# Reshaping a minibinder against a VOC domain-containing protein

The starting design is an 86-residue minibinder with three helices. Its target is a VOC domain-containing protein, of which the sequence here may be a single domain.

Target sequence: MTAPAYNTMAWFQVGTDDPDAARRFYGRLFGWSFAADPGGDGRYDLVSYPGAELPSGGVFDTGGREPGHAIFCVVVEDVAAICAETELAGGQVVVPPTTRPSGLVFADLRDPAGNLFGVFSPPPAP

Starting design: MGNFSKEEKEEEMRGLSEDERREIREEFKAFAEELRRELREFIKKSSKGDSSPGHIDPNMPEAWWEAYRRLSNVFLELVEEKRRKR

Backbone model:
Amino acid sequence: MTAPAYNTMAWFQVGTDDPDAARRFYGRLFGWSFAADPGGDGRYDLVSYPGAELPSGGVFDTGGREPGHAIFCVVVEDVAAICAETELAGGQVVVPPTTRPSGLVFADLRDPAGNLFGVFSPPPAP
Amino acid sequence: MGNFSKEEKEEEMRGLSEDERREIREEFKAFAEELRRELREFIKKSSKGDSSPGHIDPNMPEAWWEAYRRLSNVFLELVEEKRRKR
């Protein structure tokens, strides 16, 4: 089993009430590509970097119901340990460690400036 | 940043012929395209009904990890298969 690159951003999300403008902007600046959902409701597009095999994030249509945002998730070995360190480092645990049926654990945190971000650890190998 | 780097892939293929490397790259690319299609289908089925503002739905990193795991396993198996045929 190949371990991920722990302590790196594994997924990001840009939330916007104008996804067309966001796609044009990021596509122009960075060459990102977007997998639109032509048969669906189009509320979430997957984002791929040039040359990458897999998407790395998404553009989420907030529908004007949420503030715009640019956030990320970090893949870590031990979410509970990171949560404990977050409290000690001046951050805040917003959503405590939650284990999904797959064995993936996630949490939502705020840094000392109040920026929200996620952490997760992969399921154990089968 | 979570996938095999170009350097890591070339290191895993050290000692294989250029034809063998090309075959691995082609099969790997085809599988990656299939995984991208599966991710799009998964996203269509995902719900965002429970999130607080600015949260990432855990379904997203979960789907990403599954795709990452499958892609990594296939690449290593393709390399191993070529080495066994030598």
């Amino acid at each position: 089993m190949t371990a991920p690159a722990y302590n790196t951003m594994a997924w990001f999300q840009v939330g916007t009430d104008d996804p067309d403008a966001a796609r044009r902007f990021y596509g122009r600046l960075f060459g990102w590509s977007f997998a639109a959902d032509p048969g669906g409701d189009g509320r979430y597009d997957l984002v791929s970097y040039p040359g990458a095999e897999l998407p790395s994030g998404g553009v989420f249509d907030t529908g004007g119901r949420e503030p715009g945002h640019a956030i990320f998730c970090v893949v870590v070995e031990d979410v509970a340990a990171i949560c404990a360190e977050t409290e000690l480092a001046g951050g805040q645990v917003v959503v405590p460690p939650t284990t999904r049926p797959s064995g993936l654990v996630f949490a939502d945190l705020r840094d000392p400036a109040g920026n929200l971000f996620g952490v997760f650890s992969p399921p154990p190998a089968p | 940043m979570g996938n095999f780097s170009k350097e890591e892939k070339e290191e895993e293929m050290r000692g294989l012929s250029e034809d063998e490397r090309r075959e691995i790259r082609e099969e790997f690319k085809a599988f990656a395209e299939e995984l991208r299609r599966e991710l799009r289908e998964f996203i269509k089925k995902s719900s965002k009904g429970d999130s607080s503002p600015g949260h990432i739905d855990p379904n997203m990193p979960e789907a990403w990890w599954e795709a990452y795991r499958r892609l990594s396993n296939v690449f290593l198996e393709l390399v191993e298969e070529k080495r066994r045929k030598r």

The binder's second helix runs past target Glu53, Leu54, Tyr44 and Asp37. The following loop places binder Ile56 against the target strands bearing Trp11 and Ile71. The third helix sets tryptophans against target Trp11, Phe120 and Pro122, and a glutamate against target Arg100.

All structures and binding outcomes here are computed predictions, with no experimental measurement behind them. Each variant mutates the template, meaning the best binder design so far, and is compared with it.

## Variant 1

R69E and L76M leave predicted binding essentially unchanged, and neither is kept. Binder Arg69 rests against target Met1, whereas the glutamate finds no steady partner. Position 76 only grazes the target's N-terminus as either leucine or methionine. These peripheral contacts seem to count for little.

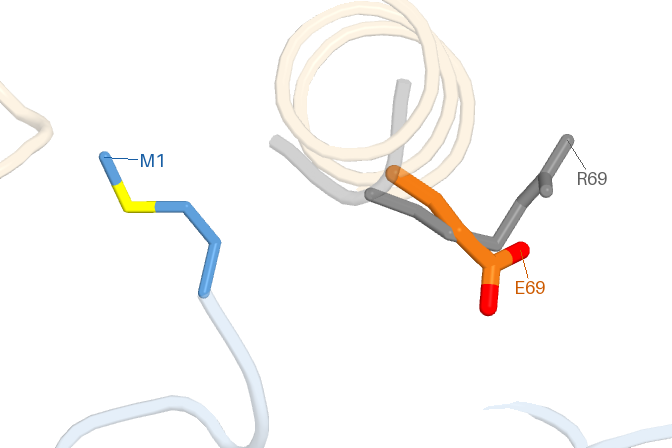
R69E beside target Met1, with the old side chain in gray, the new one in orange and the target in blue. Dashes in these pictures mark polar contacts in a single prediction; only those that persist from model to model count as bonds in the text.

## Variant 2

E62L and S72Q bring a large predicted loss, so the template stays. Binder Glu62 forms a salt bridge with target Arg100, hydrogen-bonds to Ser102 and lies against Leu104, while binder Ser72 hardly reaches the target. The variant cannot be placed reliably. Leucine can make neither polar interaction, which makes E62L the likelier cause.

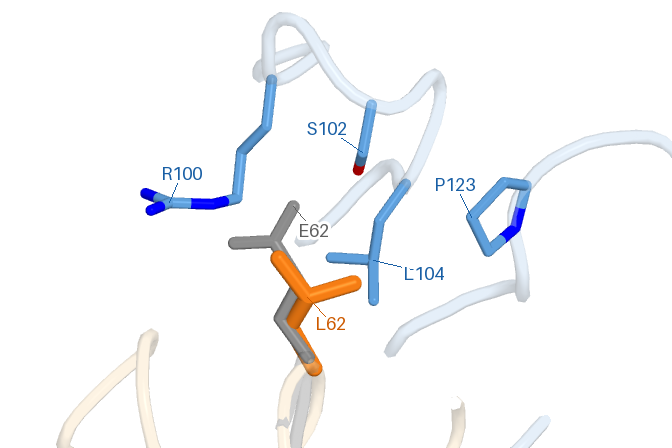
E62L laid onto the template's pose, near target Arg100, Ser102 and Leu104.

## Variant 3

With Y68I and S72Y, the design is expected to be a weaker binder and is set aside. Binder Tyr68 hydrogen-bonds to the backbone of target Ala3 and touches Pro4; isoleucine, lacking a hydroxyl, meets target Leu54 instead. The new Tyr72 hydrogen-bonds to target Thr2, but binder Ile56 loses contact with the target strand bearing Trp11. The gains apparently fail to offset the losses.

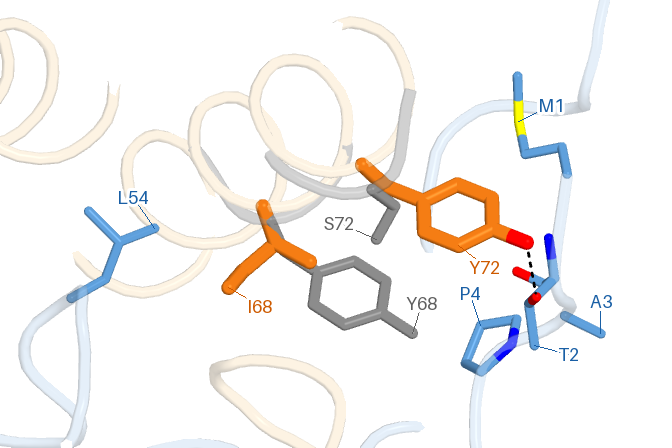
Y68I and S72Y with target Met1 through Pro4 and Leu54.

## Variant 4

F28V, D57N and N59D improve predicted binding, and all three enter the template. At binder position 59, a hydrogen bond to target Arg100 becomes a salt bridge, giving that arginine a second acidic partner alongside binder Glu62. The smaller Val28 largely withdraws from target Glu53, and binder position 57 has no steady contact before or after. The new charge pair is a plausible explanation, though it is not tested alone.

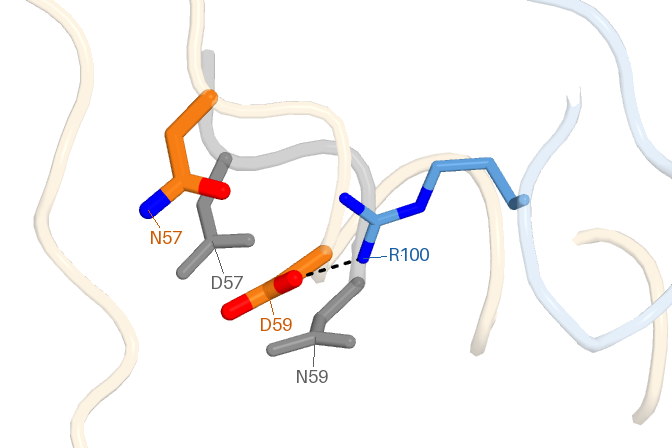
N59D and D57N with target Arg100.

## Variant 5

S51L, W65K and Y68W sharply reduce predicted binding and are discarded. In the template, binder Trp65 lies among target Pro4, Leu104, Pro122 and Pro123, a nonpolar patch that probably suits a broad ring better than a charged lysine. Binder Ser51 and Tyr68 also make hydrogen bonds to the target, however, and without a dependable pose the cause stays open.

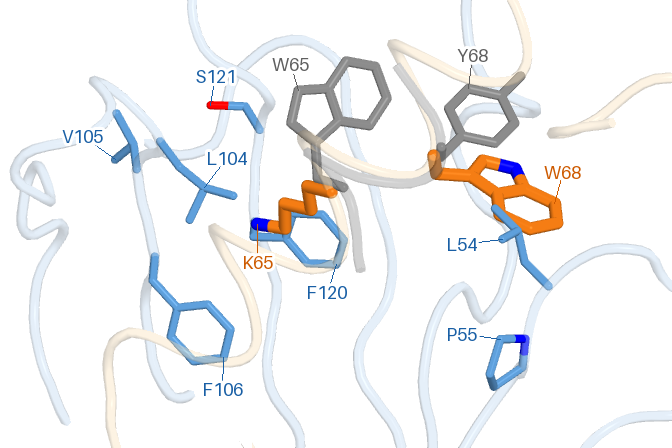
W65K and Y68W laid onto the template's pose, with target Leu54, Pro55, Leu104 and Phe120.

## Variant 6

A32E, G54K and E62G are expected to make a much weaker binder, and the template holds. The variant's placement is uncertain, but the old contacts suggest two problems. Glycine removes the carboxylate that engages target Arg100 and Ser102, and replacing binder Ala32 with glutamate puts a like charge beside target Glu53. Binder Gly54 only skims target Leu116, though lysine could alter the loop's shape.

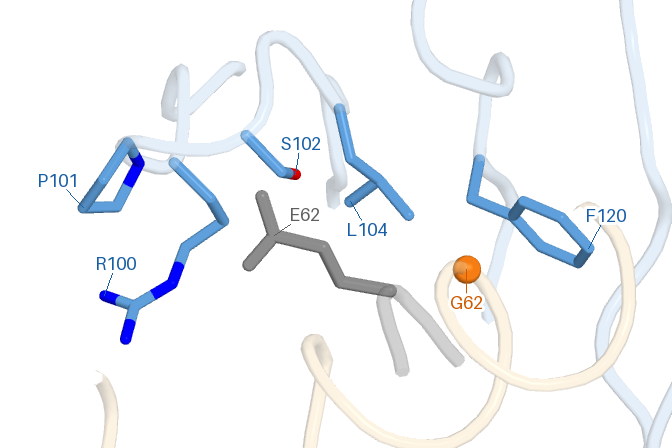
E62G with target Arg100, Ser102 and Leu104.

## Variant 7

R36F, I56V and L71F give a large predicted loss and are dropped. Binder Arg36 hydrogen-bonds to the backbone of target Ala52 and Glu53, which a phenylalanine side chain cannot do. Binder Ile56 nestles against target Ile71, Phe106 and Leu116, and binder Leu71 against target Glu53 and Leu54. Three contact sites change at once and no trustworthy pose emerges, so their effects cannot be separated.

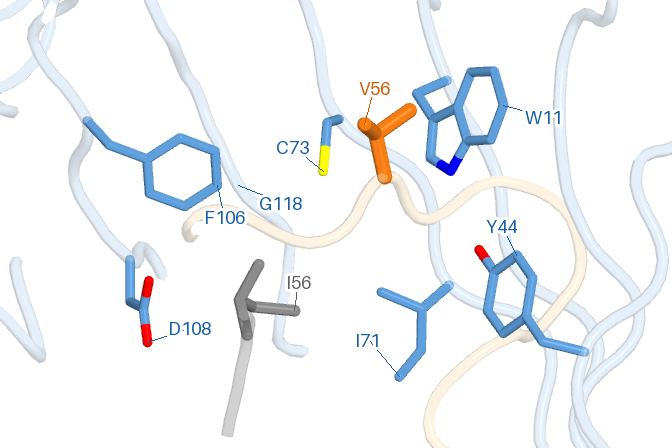
I56V laid onto the template's pose, among target Ile71, Cys73, Phe106 and Asp108.

## Variant 8

E41R, H55R and P58W yield a predicted gain and are carried forward. Binder Pro58 touches target Arg100 and Phe106. Tryptophan spreads across target Cys73, Phe106, Gly118, Val119 and Phe120 and hydrogen-bonds to Asp108. An indole offers both a wide nonpolar face and a hydrogen-bond donor, which seems to suit these strands. Both new arginines only brush the target, so Trp58 is the likeliest contributor.

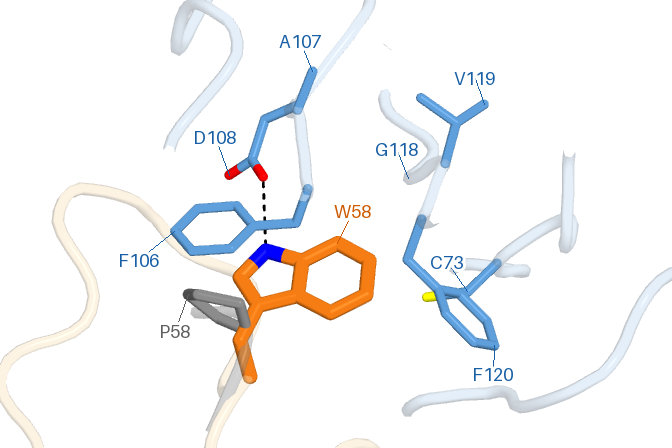
P58W with target Cys73, Phe106, Asp108 and Phe120.

## Variant 9

With K44R and N73D, the design is expected to be a stronger binder and becomes the template. Binder Lys44 simply touches target Asp37, whereas arginine, whose guanidinium pairs well with carboxylates, forms a salt bridge there and reaches Gly39. Binder Asp73 turns a glancing contact with target Met1 into a hydrogen bond to its backbone. Either mutation, or both, could be responsible.

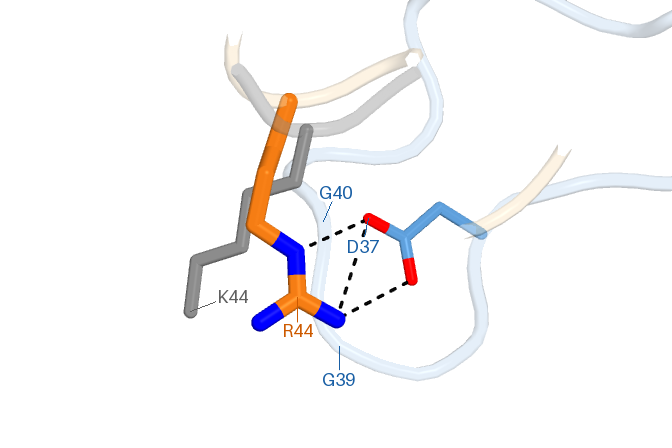
K44R with target Asp37, Gly39 and Gly40.

## Variant 10

After M1A, S51D and E62D, predicted binding is about the same, so the template is retained. Although shorter than glutamate, binder Asp62 preserves the salt bridge to target Arg100, the hydrogen bond to Ser102 and the contact with Leu104. This suggests that the carboxylate matters more than its reach. Binder Ala1 picks up target Ala10, while binder Asp51 has no lasting partner.

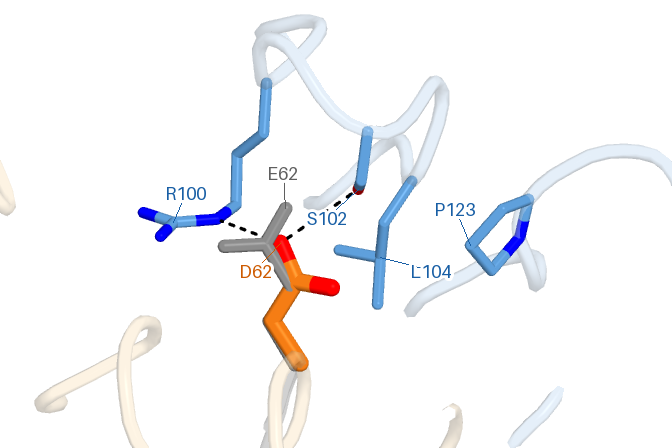
E62D with target Arg100, Ser102 and Leu104.

## Variant 11

R40S, D73M and L76W greatly reduce predicted binding and are not adopted. Binder Arg40 lies along target Ala35 and Ala36, a stretch that serine may be too short to cover. Binder Asp73 and Leu76 both meet target Met1, where bulkier replacements might crowd the chain end. These remain guesses, since the variant has no well-defined placement.

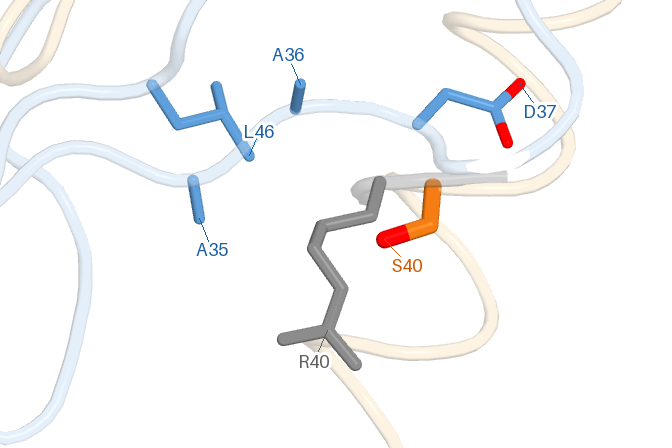
R40S laid onto the template's pose, near target Ala35, Ala36 and Asp37.

## Variant 12

R41V, S51T, M60L and E62Y cause a large predicted loss, leaving the template in place. Binder Tyr62 gives up target Arg100 and Ser102 and lies against Leu104, Phe120, Pro122 and Pro123, and the binder shifts on the target. Binder Leu60 keeps methionine's contact with target Tyr44, and positions 41 and 51 have little contact to lose. The missing acid at position 62 is again the main suspect.

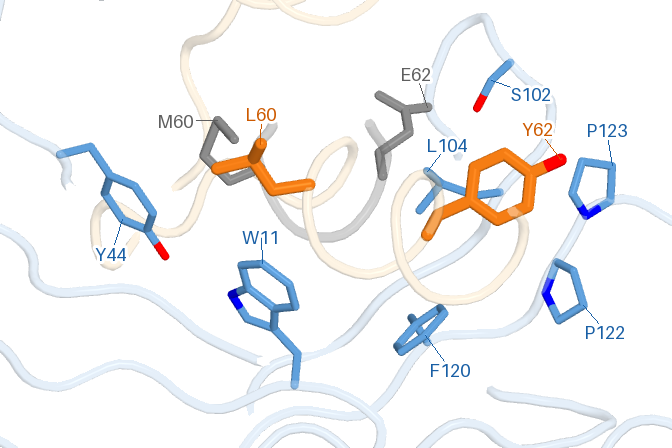
E62Y and M60L with target Tyr44, Leu104, Phe120 and Pro122.

## Variant 13

I43A, D50M, I56P and P61V improve predicted binding, and all four join the template. Where binder Asp50 has no steady partner, methionine lies against the rings of target Tyr44 and Phe60. Binder Val61 keeps target Trp11 and adds Phe120. Binder Pro56 sits on target Ile71 and Cys73 and may stiffen the loop, while the small Ala43 still reaches target Tyr44 and Leu46. Better nonpolar fit may outweigh the hydrogen bonds that binder Arg36 loses, but no single mutation can be credited.

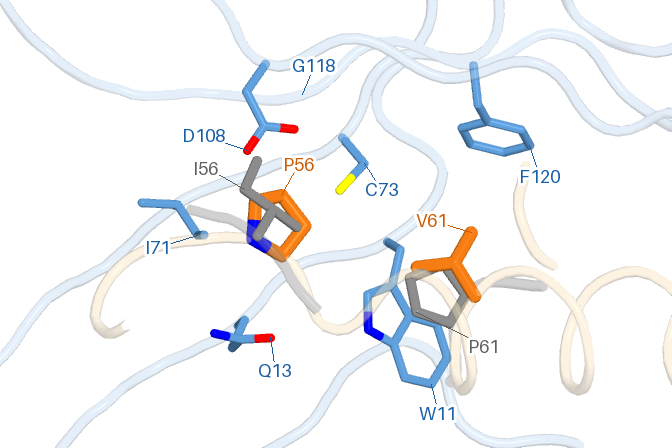
I56P and P61V with target Trp11, Ile71, Cys73 and Phe120.

## Variant 14

The design carrying D19A, R40A, W58I and R69E is expected to be a far weaker binder and is rejected. Of the target residues that binder Trp58 covers, isoleucine retains only Phe106, and the hydrogen bond to target Asp108 disappears. Binder Ala40 scarcely reaches the stretch around target Ala35 where arginine lies. These two mutations probably dominate, since position 19 makes no steady contact and R69E, which here gives up target Pro126, is tolerated in variant 1.

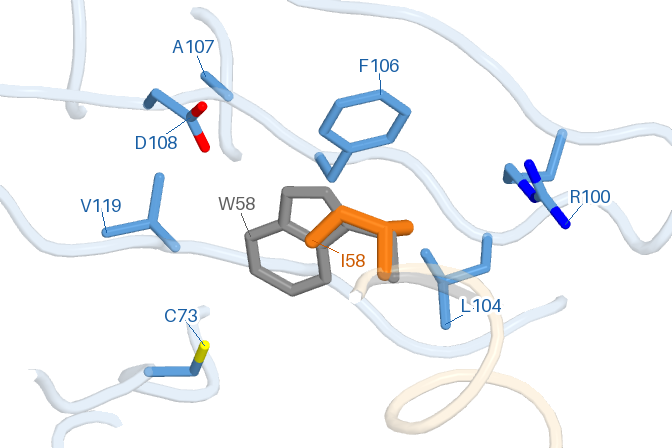
W58I with target Cys73, Phe106, Asp108 and Val119.

## Variant 15

F4Y and E27R make no appreciable difference to predicted binding and are left behind. Tyrosine loosens the contact that binder Phe4 makes with target Thr2, and binder position 27 has no steady partner with either charge. Neither change appears to disturb anything central.

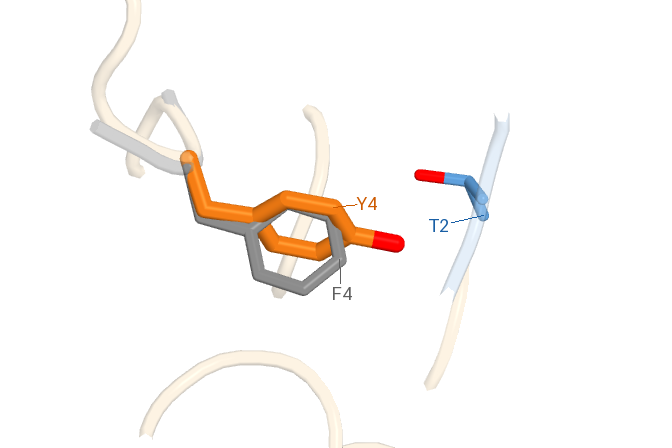
F4Y beside target Thr2.

## Variant 16

R40A, R44A, R55A and W58I reduce predicted binding, and the template stands. Trimming binder Arg44 removes salt bridges to target Asp37 and Asp41. Trimming binder Arg55 removes the one it now makes with target Asp108. Binder Ile58 also loses that aspartate, settling against target Arg100, Leu104 and Phe106, and binder Ala40 lets go of target Ala35. Lost charge pairing and packing probably both matter, though the contacts do not explain why the loss is milder than in variant 14.

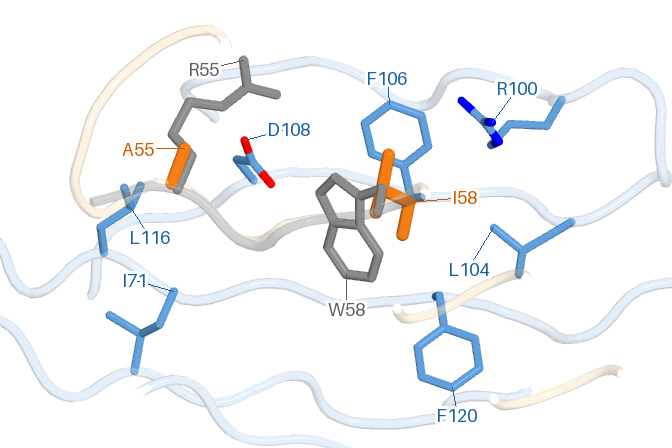
W58I and R55A with target Arg100, Phe106, Asp108 and Leu116.

## Variant 17

V28F, R44K and N57D, each restoring a starting residue, produce a predicted loss and are not kept. Binder Lys44 only grazes the target loop where arginine pairs with Asp37 and Asp41. Binder Phe28 regains target Glu53, and binder Asp57 keeps asparagine's contacts with target Gln13 and Tyr44. Together with variant 9, this suggests that position 44 benefits from arginine's reach and geometry beyond its charge.

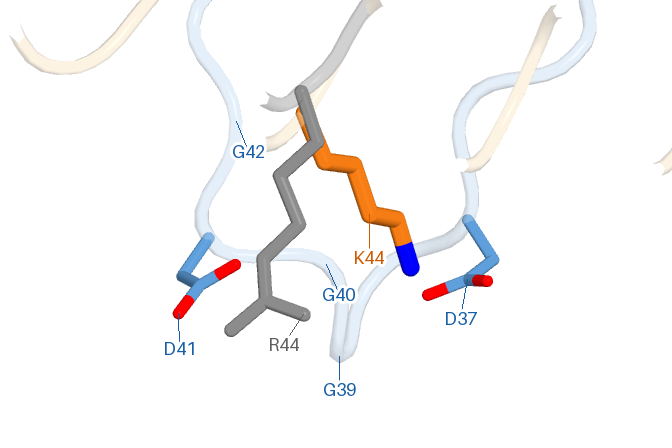
R44K with target Asp37, Asp41 and Gly42.

## The final design and what the target wants

The best design is variant 13, which is expected to be a far stronger binder than the start. It carries F28V, E41R, I43A, K44R, D50M, H55R, I56P, D57N, P58W, N59D, P61V and N73D.

Final design: MGNFSKEEKEEEMRGLSEDERREIREEVKAFAEELRRELRRFARKSSKGMSSPGRPNWDMVEAWWEAYRRLSDVFLELVEEKRRKR

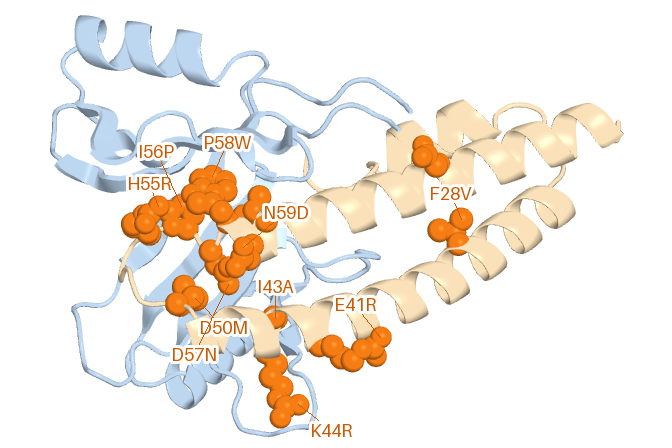
The whole final complex, with the target in pale blue, the binder in pale orange and side chains that differ from the start as orange spheres.

Because the mutations come in groups, preferences at single positions are inferences. On the target's strands, the predictions favor tryptophan at binder position 58, covering the surface around target Phe106 and Phe120 while hydrogen-bonding to Asp108. They favor nonpolar support around it from binder Met50, Pro56, Val61 and Trp65.

At the charged sites, the predictions favor complementary partners. Target Arg100 is best met by glutamate or aspartate at binder position 62, probably helped by aspartate at 59. Target Asp37 and Asp41 are best met by arginine at binder position 44, with binder Arg40 lying alongside, while binder Arg55 pairs with target Asp108.

The changes to avoid, judging by the predicted losses, are removing the acid at binder position 62, shrinking Trp58 or Arg40, replacing Arg44 with lysine or alanine, and putting lysine in place of Trp65. Binder positions 4 and 27 appear more forgiving.